# Side-chain substitutions in a nanobody directed at a Methylocystaceae DNA-binding protein

The target, a DNA-binding protein from a Methylocystaceae bacterium (possibly a single domain): MYESKNKYASQKEKLFTLSERLEHGMLKPQEVWSLAGKAKTTFYEDVKAGKVVLRKIGLRSSGVYGPDAKRYIESCLSFVGD

The starting nanobody: QVQLQESGGGLVQAGGSLRLSCAASGNTSGIYYMGWYRQAPGKERELVAGILIGGSTRYADSVKGRFTISRDNAKNTVYLQMNSLKPEDTAVYYCAVNALLPGGGYVAKRYWGQGTQVTVSS

Backbone model:
Amino acid sequence: MYESKNKYASQKEKLFTLSERLEHGMLKPQEVWSLAGKAKTTFYEDVKAGKVVLRKIGLRSSGVYGPDAKRYIESCLSFVGD
Amino acid sequence: QVQLQESGGGLVQAGGSLRLSCAASGNTSGIYYMGWYRQAPGKERELVAGILIGGSTRYADSVKGRFTISRDNAKNTVYLQMNSLKPEDTAVYYCAVNALLPGGGYVAKRYWGQGTQVTVSS
Repeated sequence: MYESKNKYASQKEKLFTLSERLEHGMLKPQEVWSLAGKAKTTFYEDVKAGKVVLRKIGLRSSGVYGPDAKRYIESCLSFVGD
Repeated sequence: QVQLQESGGGLVQAGGSLRLSCAASGNTSGIYYMGWYRQAPGKERELVAGILIGGSTRYADSVKGRFTISRDNAKNTVYLQMNSLKPEDTAVYYCAVNALLPGGGYVAKRYWGQGTQVTVSS
């Protein structure tokens, strides 16, 4: 196994930074509620209320599109609380 | 553990300017958000400005156009440039950061500075 095959192992998805994923990638739901400082239950209430949108990214998985996650996190972090 | 040190506060006349700084030290590798909050006597602490790891910013309506948040990633320092200051901007200004904790889980914690006084006289 040489470096040229490892170019696929360097696929950006494995090495994407949080910043890159927030701009044009996907985040797992748990990532989003944790970054936003929200409990899991509150996050899913916010999904139901339309404040953040889940998208299917696989057969049994959902995620949040990075720019949507960024807006949600920004709105949540404006609060003073824990 | 993250320690925050604010500086740059003081007394200034209305219409003047101040630049606040907040230097983060300790375990800073997980920081993904830095922000400024303020609390006037008898009032609740409120957001002034925040900046996310990608550079996206958010401001309170009362400071838009007058205040600018920025950061220097090499120094782990966030700044608040405050222009056209008004007496109603008088408050203790607090720096806050949110950081992901090491250990694999998606666990984040917010850290607060001790605050710096800004007093705007008419």

The site was largely helical, presenting the target's Leu15, Leu18, Leu35 and Leu77 among polar residues such as Gln11, Lys14, Glu31, Ser34, Lys70 and Glu74, with Val80 on a loop. Both chains are numbered sequentially, without an antibody numbering scheme. All structures and binding effects described here were computed, and none was measured. Each candidate carried substitutions in the nanobody and was compared with the incumbent, the best design up to that point.

## Gly54 to His and Tyr106 to Phe

With Gly54 to His and Tyr106 to Phe applied, predicted binding was greatly reduced. In CDR2, Gly54 had grazed the target's Ser19 and Glu23. In CDR3, Tyr106 had rested against the target's Gln30 and Glu31, its backbone hydrogen-bonded to Ser34. The candidate had no reliable pose, and the two substitutions could not be judged separately.

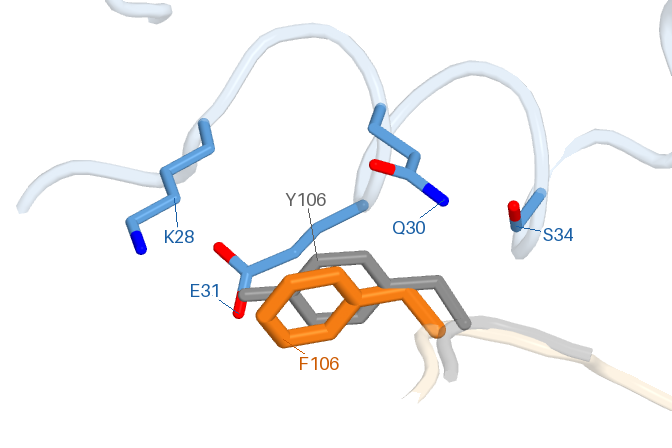
Tyr106 to Phe near the target's Gln30, Glu31 and Ser34, with the old side chain gray, the new one orange and target residues blue. These views use one predicted model apiece and draw its polar contacts as dashes; the text follows the consensus of the predictions, so the two can differ.

## Tyr32 to Ala and Tyr106 to Leu

In this binder, Tyr32 to Ala with Tyr106 to Leu reduced predicted binding. Tyr32, in CDR1, had both packed against the target's Leu35 and hydrogen-bonded to its backbone. Two aromatic rings were removed together, and no dependable complex emerged to show which mattered more.

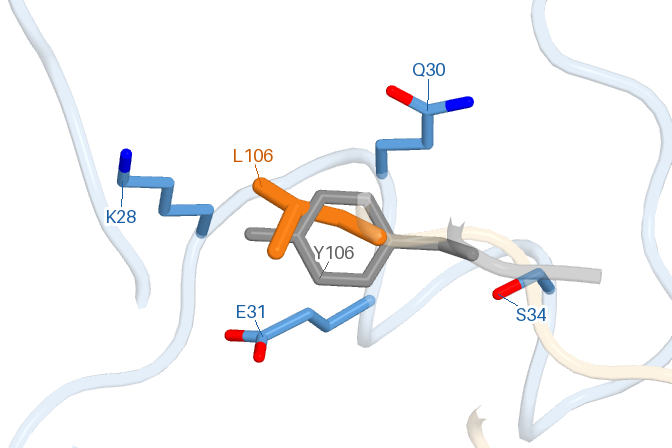
Tyr106 to Leu beside the target's Gln30, Glu31 and Ser34.

## Arg110 to Thr

Under Arg110 to Thr, modelled binding was far worse, and the pose became uncertain. This CDR3 arginine had hydrogen-bonded to the backbone of the target's Leu77 and Phe79. Threonine was probably too short to provide an anchor on which the starting design relied.

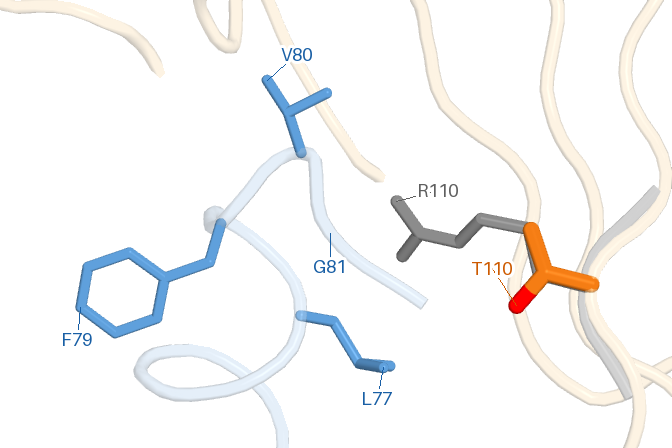
Arg110 to Thr, overlaid on the incumbent's pose, near the target's Leu77, Phe79 and Val80.

## Tyr32 to Val

Tyr32 to Val sharply weakened predicted binding and left no credible pose. Valine is hydrophobic but lacks tyrosine's reach and hydroxyl, so it presumably could not reproduce the packing and hydrogen bond at the target's Leu35.

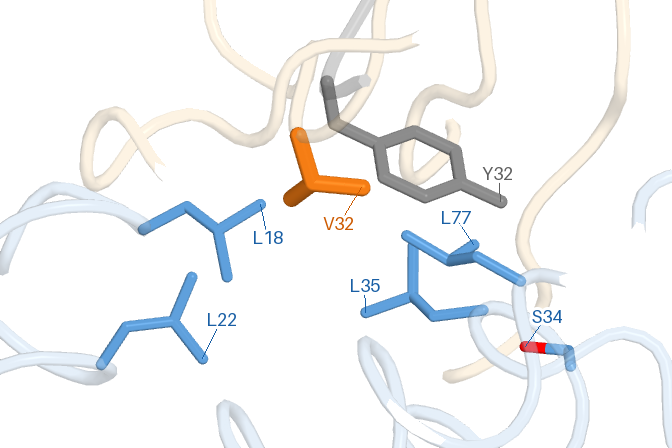
Tyr32 to Val with the target's Leu18, Ser34 and Leu35.

## Arg58 to Thr and Arg110 to Thr

With Arg58 to Thr and Arg110 to Thr applied, predicted binding was enhanced, and this candidate became the incumbent. Arg58, in CDR2, had lain against the target's Glu74, Ser75 and Ser78. Thr58 only brushed Glu74 and Ser78, while Thr110 made no lasting contact. The binder's Ser56 lost its packing on Lys70, but Ile53 gained the target's Leu15, and the backbones of Leu100 and Gly103 formed hydrogen bonds to Gln11 and Lys14, respectively.

Since Arg110 to Thr had fared badly alone, shortening residue 58 may have let the nanobody settle toward these new partners. That substitution was never examined by itself.

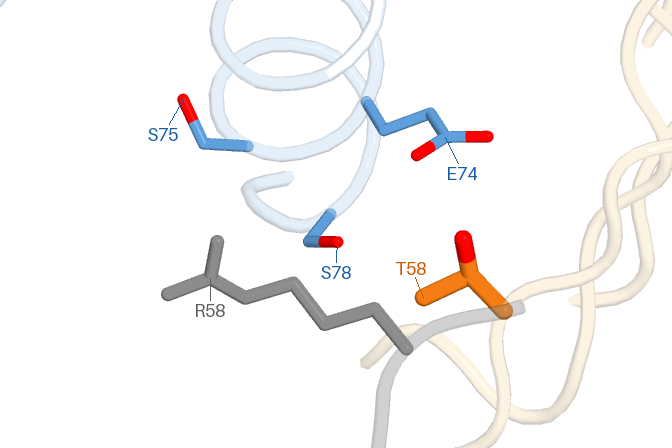
Arg58 to Thr beside the target's Glu74, Ser75 and Ser78.

## Tyr106 to Trp

Tyr106 to Trp greatly reduced computed binding. The incumbent's tyrosine lay against the target's Lys14 and Glu31 and kept its backbone bond to Ser34. No convincing pose was found with tryptophan, whose double ring may have been too large for this space.

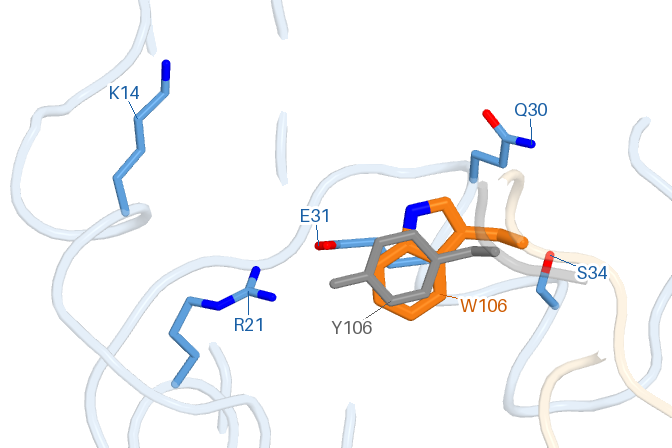
Tyr106 to Trp among the target's Lys14, Glu31 and Ser34.

## Gly104 to Ala

Under Gly104 to Ala, predicted binding was much worse, with no trustworthy pose. Gly104 had scarcely met the target's Lys14, so contacts did not explain the loss. CDR3 may have needed a backbone conformation here that glycine adopts more easily than other residues.

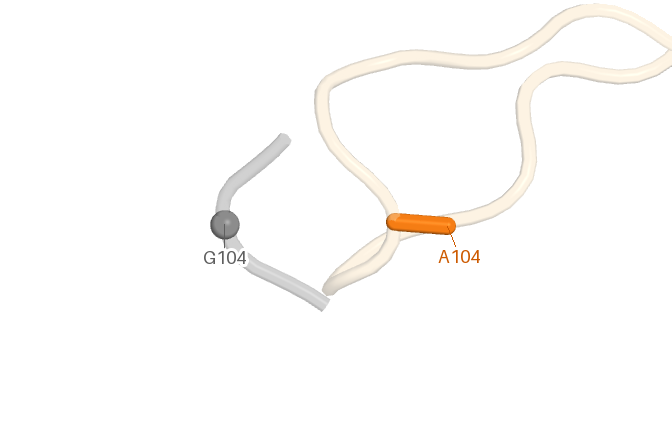
Gly104 to Ala, overlaid on the incumbent's pose, with no target residue close enough to draw.

## Tyr106 to Phe

Tyr106 to Phe strengthened predicted binding and was carried forward. The ring left the target's Lys14, retained Glu31 and gained Leu35, which the binder's Leu100 relinquished. The backbone of residue 106 now hydrogen-bonded to Gln30 as well as Ser34. Losing the hydroxyl plausibly let the ring sit more comfortably against leucine. The result cast suspicion on Gly54 to His in the first candidate, although the backgrounds differed.

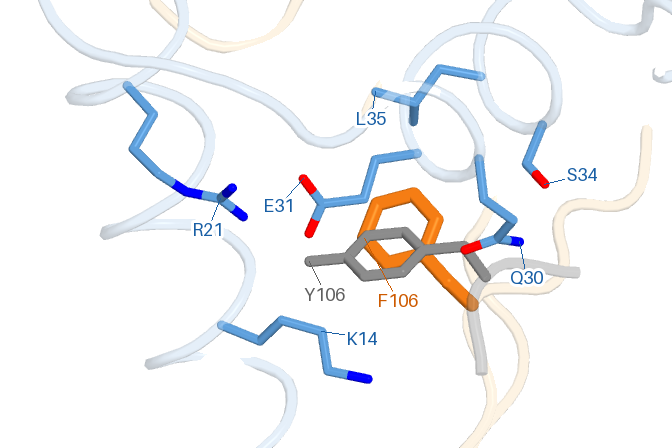
Tyr106 to Phe with the target's Lys14, Gln30, Glu31, Ser34 and Leu35.

## Gly30 to Arg

With Gly30 to Arg applied, binding was predicted to fall. This CDR1 glycine had lightly touched the target's Gln11 and Leu15. Arginine found no stable partner, and the backbone bond from the binder's Leu100 to Gln11 disappeared, suggesting that the added bulk disturbed the neighbouring loop.

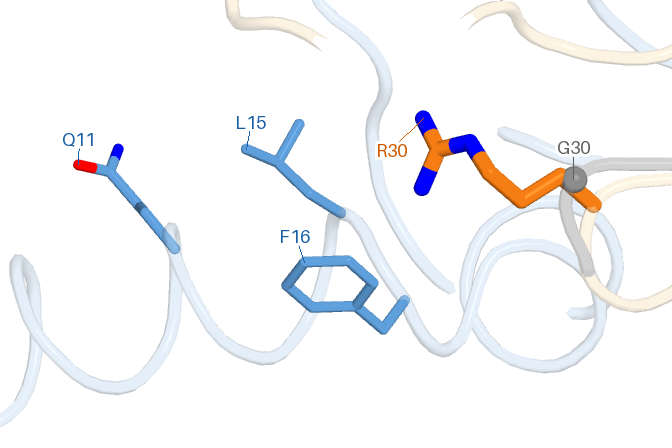
Gly30 to Arg near the target's Gln11, Leu15 and Phe16.

## Ser29 to Lys

Ser29 to Lys, also in CDR1, reduced modelled binding. Serine had skimmed the target's Tyr8, Gln11 and Leu15. Lysine packed against Tyr8, and the binder's Pro102 gained Gln11, so the contacts offered no explanation for the decline.

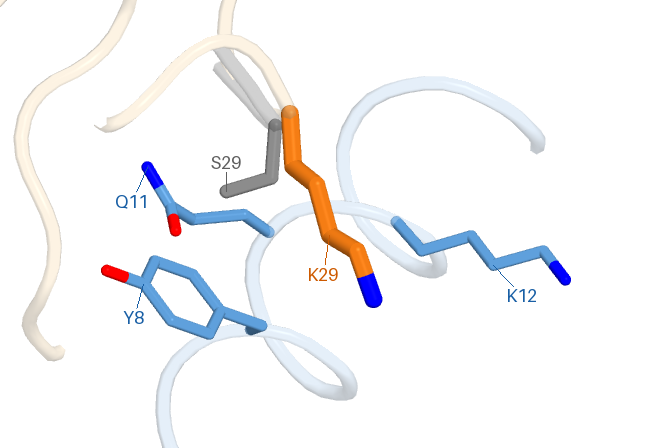
Ser29 to Lys beside the target's Tyr8, Gln11 and Lys12.

## Thr57 to Val

Under Thr57 to Val, predicted binding was better, and the incumbent was replaced. The CDR2 threonine had only grazed the target's Glu74, and valine made no persistent contact, yet the binder's Phe106 gained packing on Leu18. Exchanging a hydroxyl for a methyl group presumably acted indirectly, perhaps through the nanobody's own structure.

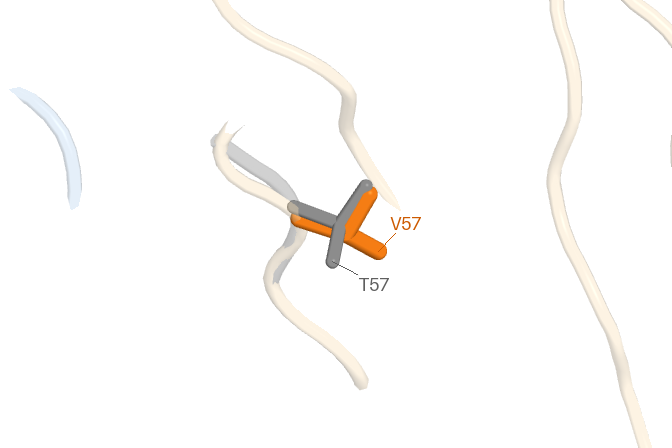
Thr57 to Val, with no target residue close enough to draw.

## Gly105 to Pro and Thr110 to Arg

Gly105 to Pro with Thr110 to Arg left predicted binding essentially unchanged, and the incumbent was retained. In CDR3, proline lost glycine's faint contact with the target's Lys14. The restored arginine brushed Leu77 and Phe79 without recovering its hydrogen bonds. The binder's Phe106 gained packing on Ser34 but lost Leu18, and Leu100 lost Leu15.

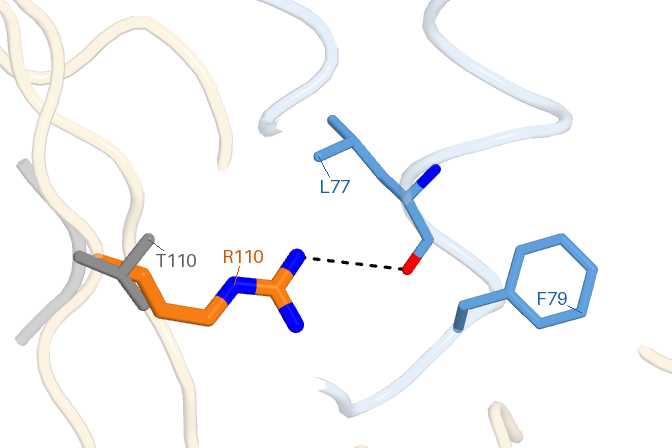
Thr110 to Arg near the target's Leu77 and Phe79.

## Tyr32 to His

With Tyr32 to His applied, predicted binding dropped steeply and no reliable pose remained. Histidine is aromatic and can hydrogen-bond, but it is shorter and more polar than tyrosine. Like valine, it apparently could not serve the target's Leu35 in the same way.

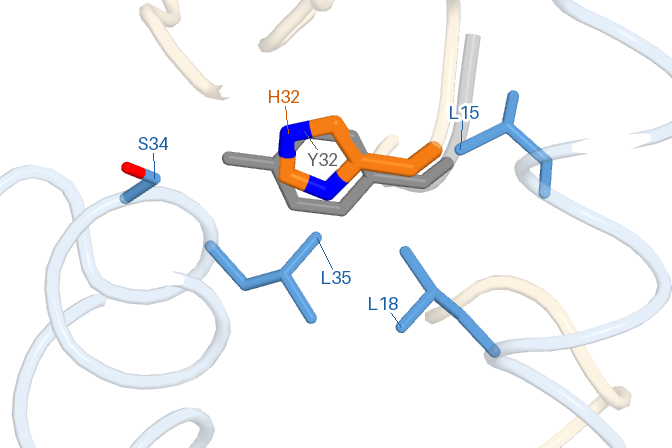
Tyr32 to His among the target's Leu15, Leu18, Ser34 and Leu35.

## Tyr33 to Asp and Leu52 to Lys

Tyr33 to Asp with Leu52 to Lys greatly reduced predicted binding, leaving the pose unresolved. Tyr33, in CDR1, had covered the target's Leu77, while Leu52, in CDR2, had lain against Lys70 and Glu74. Both substitutions placed charge where largely nonpolar side chains had packed, and either could have been responsible.

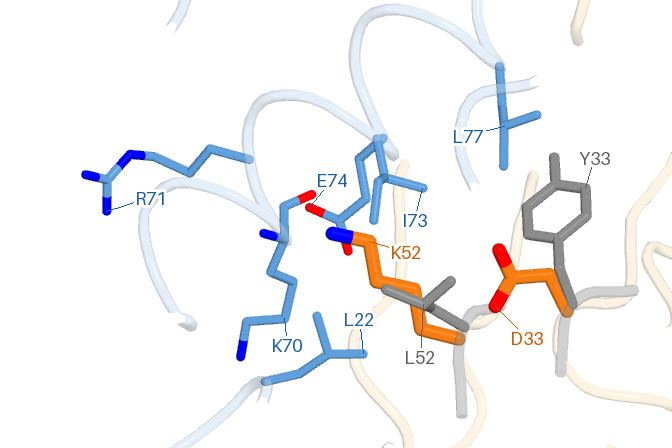
Tyr33 to Asp and Leu52 to Lys, overlaid on the incumbent's pose, near the target's Lys70, Glu74 and Leu77.

## Gly105 to Pro

Under Gly105 to Pro alone, computed binding was worse. The slight contact with the target's Lys14 vanished, as did the backbone bond from the binder's Gly103 to that residue. Proline probably constrained the loop unfavorably, a cost that Arg110 may have offset in the earlier pair.

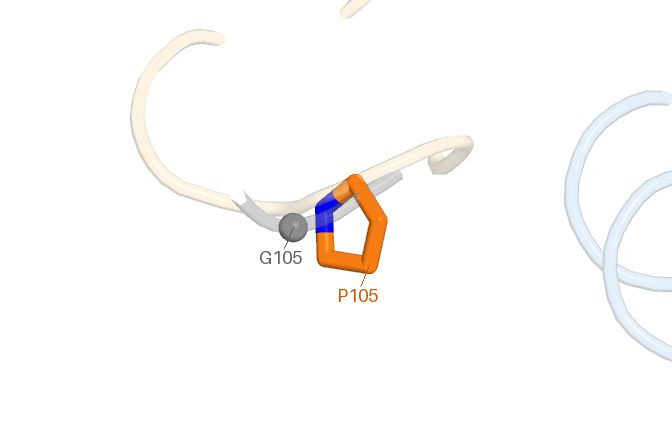
Gly105 to Pro, with no target residue close enough to draw.

## Thr58 to Pro and Pro102 to Arg

Thr58 to Pro with Pro102 to Arg markedly weakened predicted binding. The original residues had lightly touched the target's Glu74 and Gln11, respectively, and neither replacement held a contact. The pose shifted, separating the binder's Leu52 from Lys70 and Leu100 from Leu15, and breaking the Gly103 bond to Lys14. Adding one proline and removing another could each have reshaped a loop.

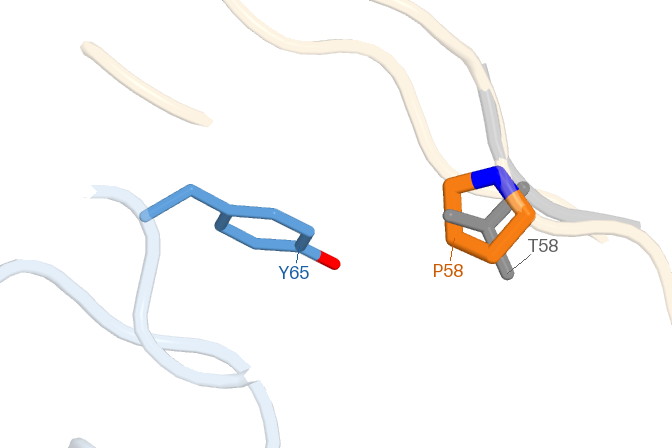
Thr58 to Pro, with the incumbent overlaid on the candidate's pose and the target's Tyr65 drawn.

## The resulting design and the preferences of the site

The best design combined Thr57 to Val, Arg58 to Thr, Tyr106 to Phe and Arg110 to Thr. Its interface was modelled with confidence, and its predicted binding far exceeded that of the starting nanobody.

Its sequence: QVQLQESGGGLVQAGGSLRLSCAASGNTSGIYYMGWYRQAPGKERELVAGILIGGSVTYADSVKGRFTISRDNAKNTVYLQMNSLKPEDTAVYYCAVNALLPGGGFVAKTYWGQGTQVTVSS

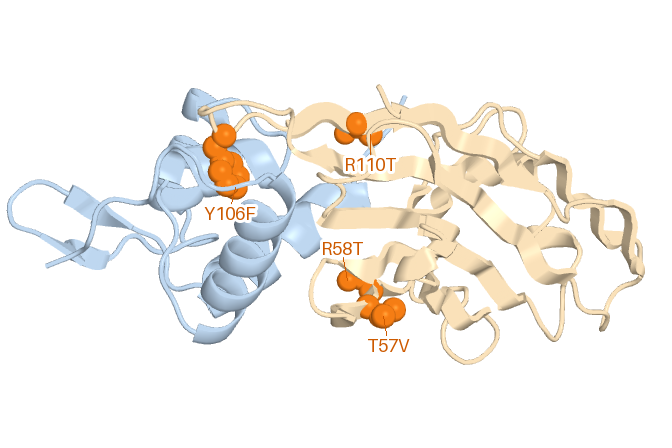
The final complex, with the target pale blue, the binder pale orange and side chains that differ from the start as orange spheres.

The predictions favored aromatic side chains of particular sizes around the target's Leu35: tyrosine at binder position 32, for packing and a hydrogen bond, and phenylalanine at 106, which also reached Leu18 and Glu31. The binder's Ile53 and Leu100 covered Leu15, while CDR3 backbone groups bonded to Gln11, Lys14, Gln30 and Ser34. Toward the target's other end, Tyr33 packed on Leu77, Leu52 on Lys70 and Glu74, and Ser56 hydrogen-bonded to Glu74. The framework residues Tyr37, Leu47 and Trp112, never varied, engaged Leu77, Ser78 and Val80.

Away from these main contacts, the models preferred valine at binder position 57, threonine at 58 and 110 as a pair, and glycine at 104 and 105. They disfavored replacing Tyr32, enlarging residue 106 to tryptophan, placing long basic side chains at 29 or 30, charging 33 and 52 together, and combining proline at 58 with arginine at 102.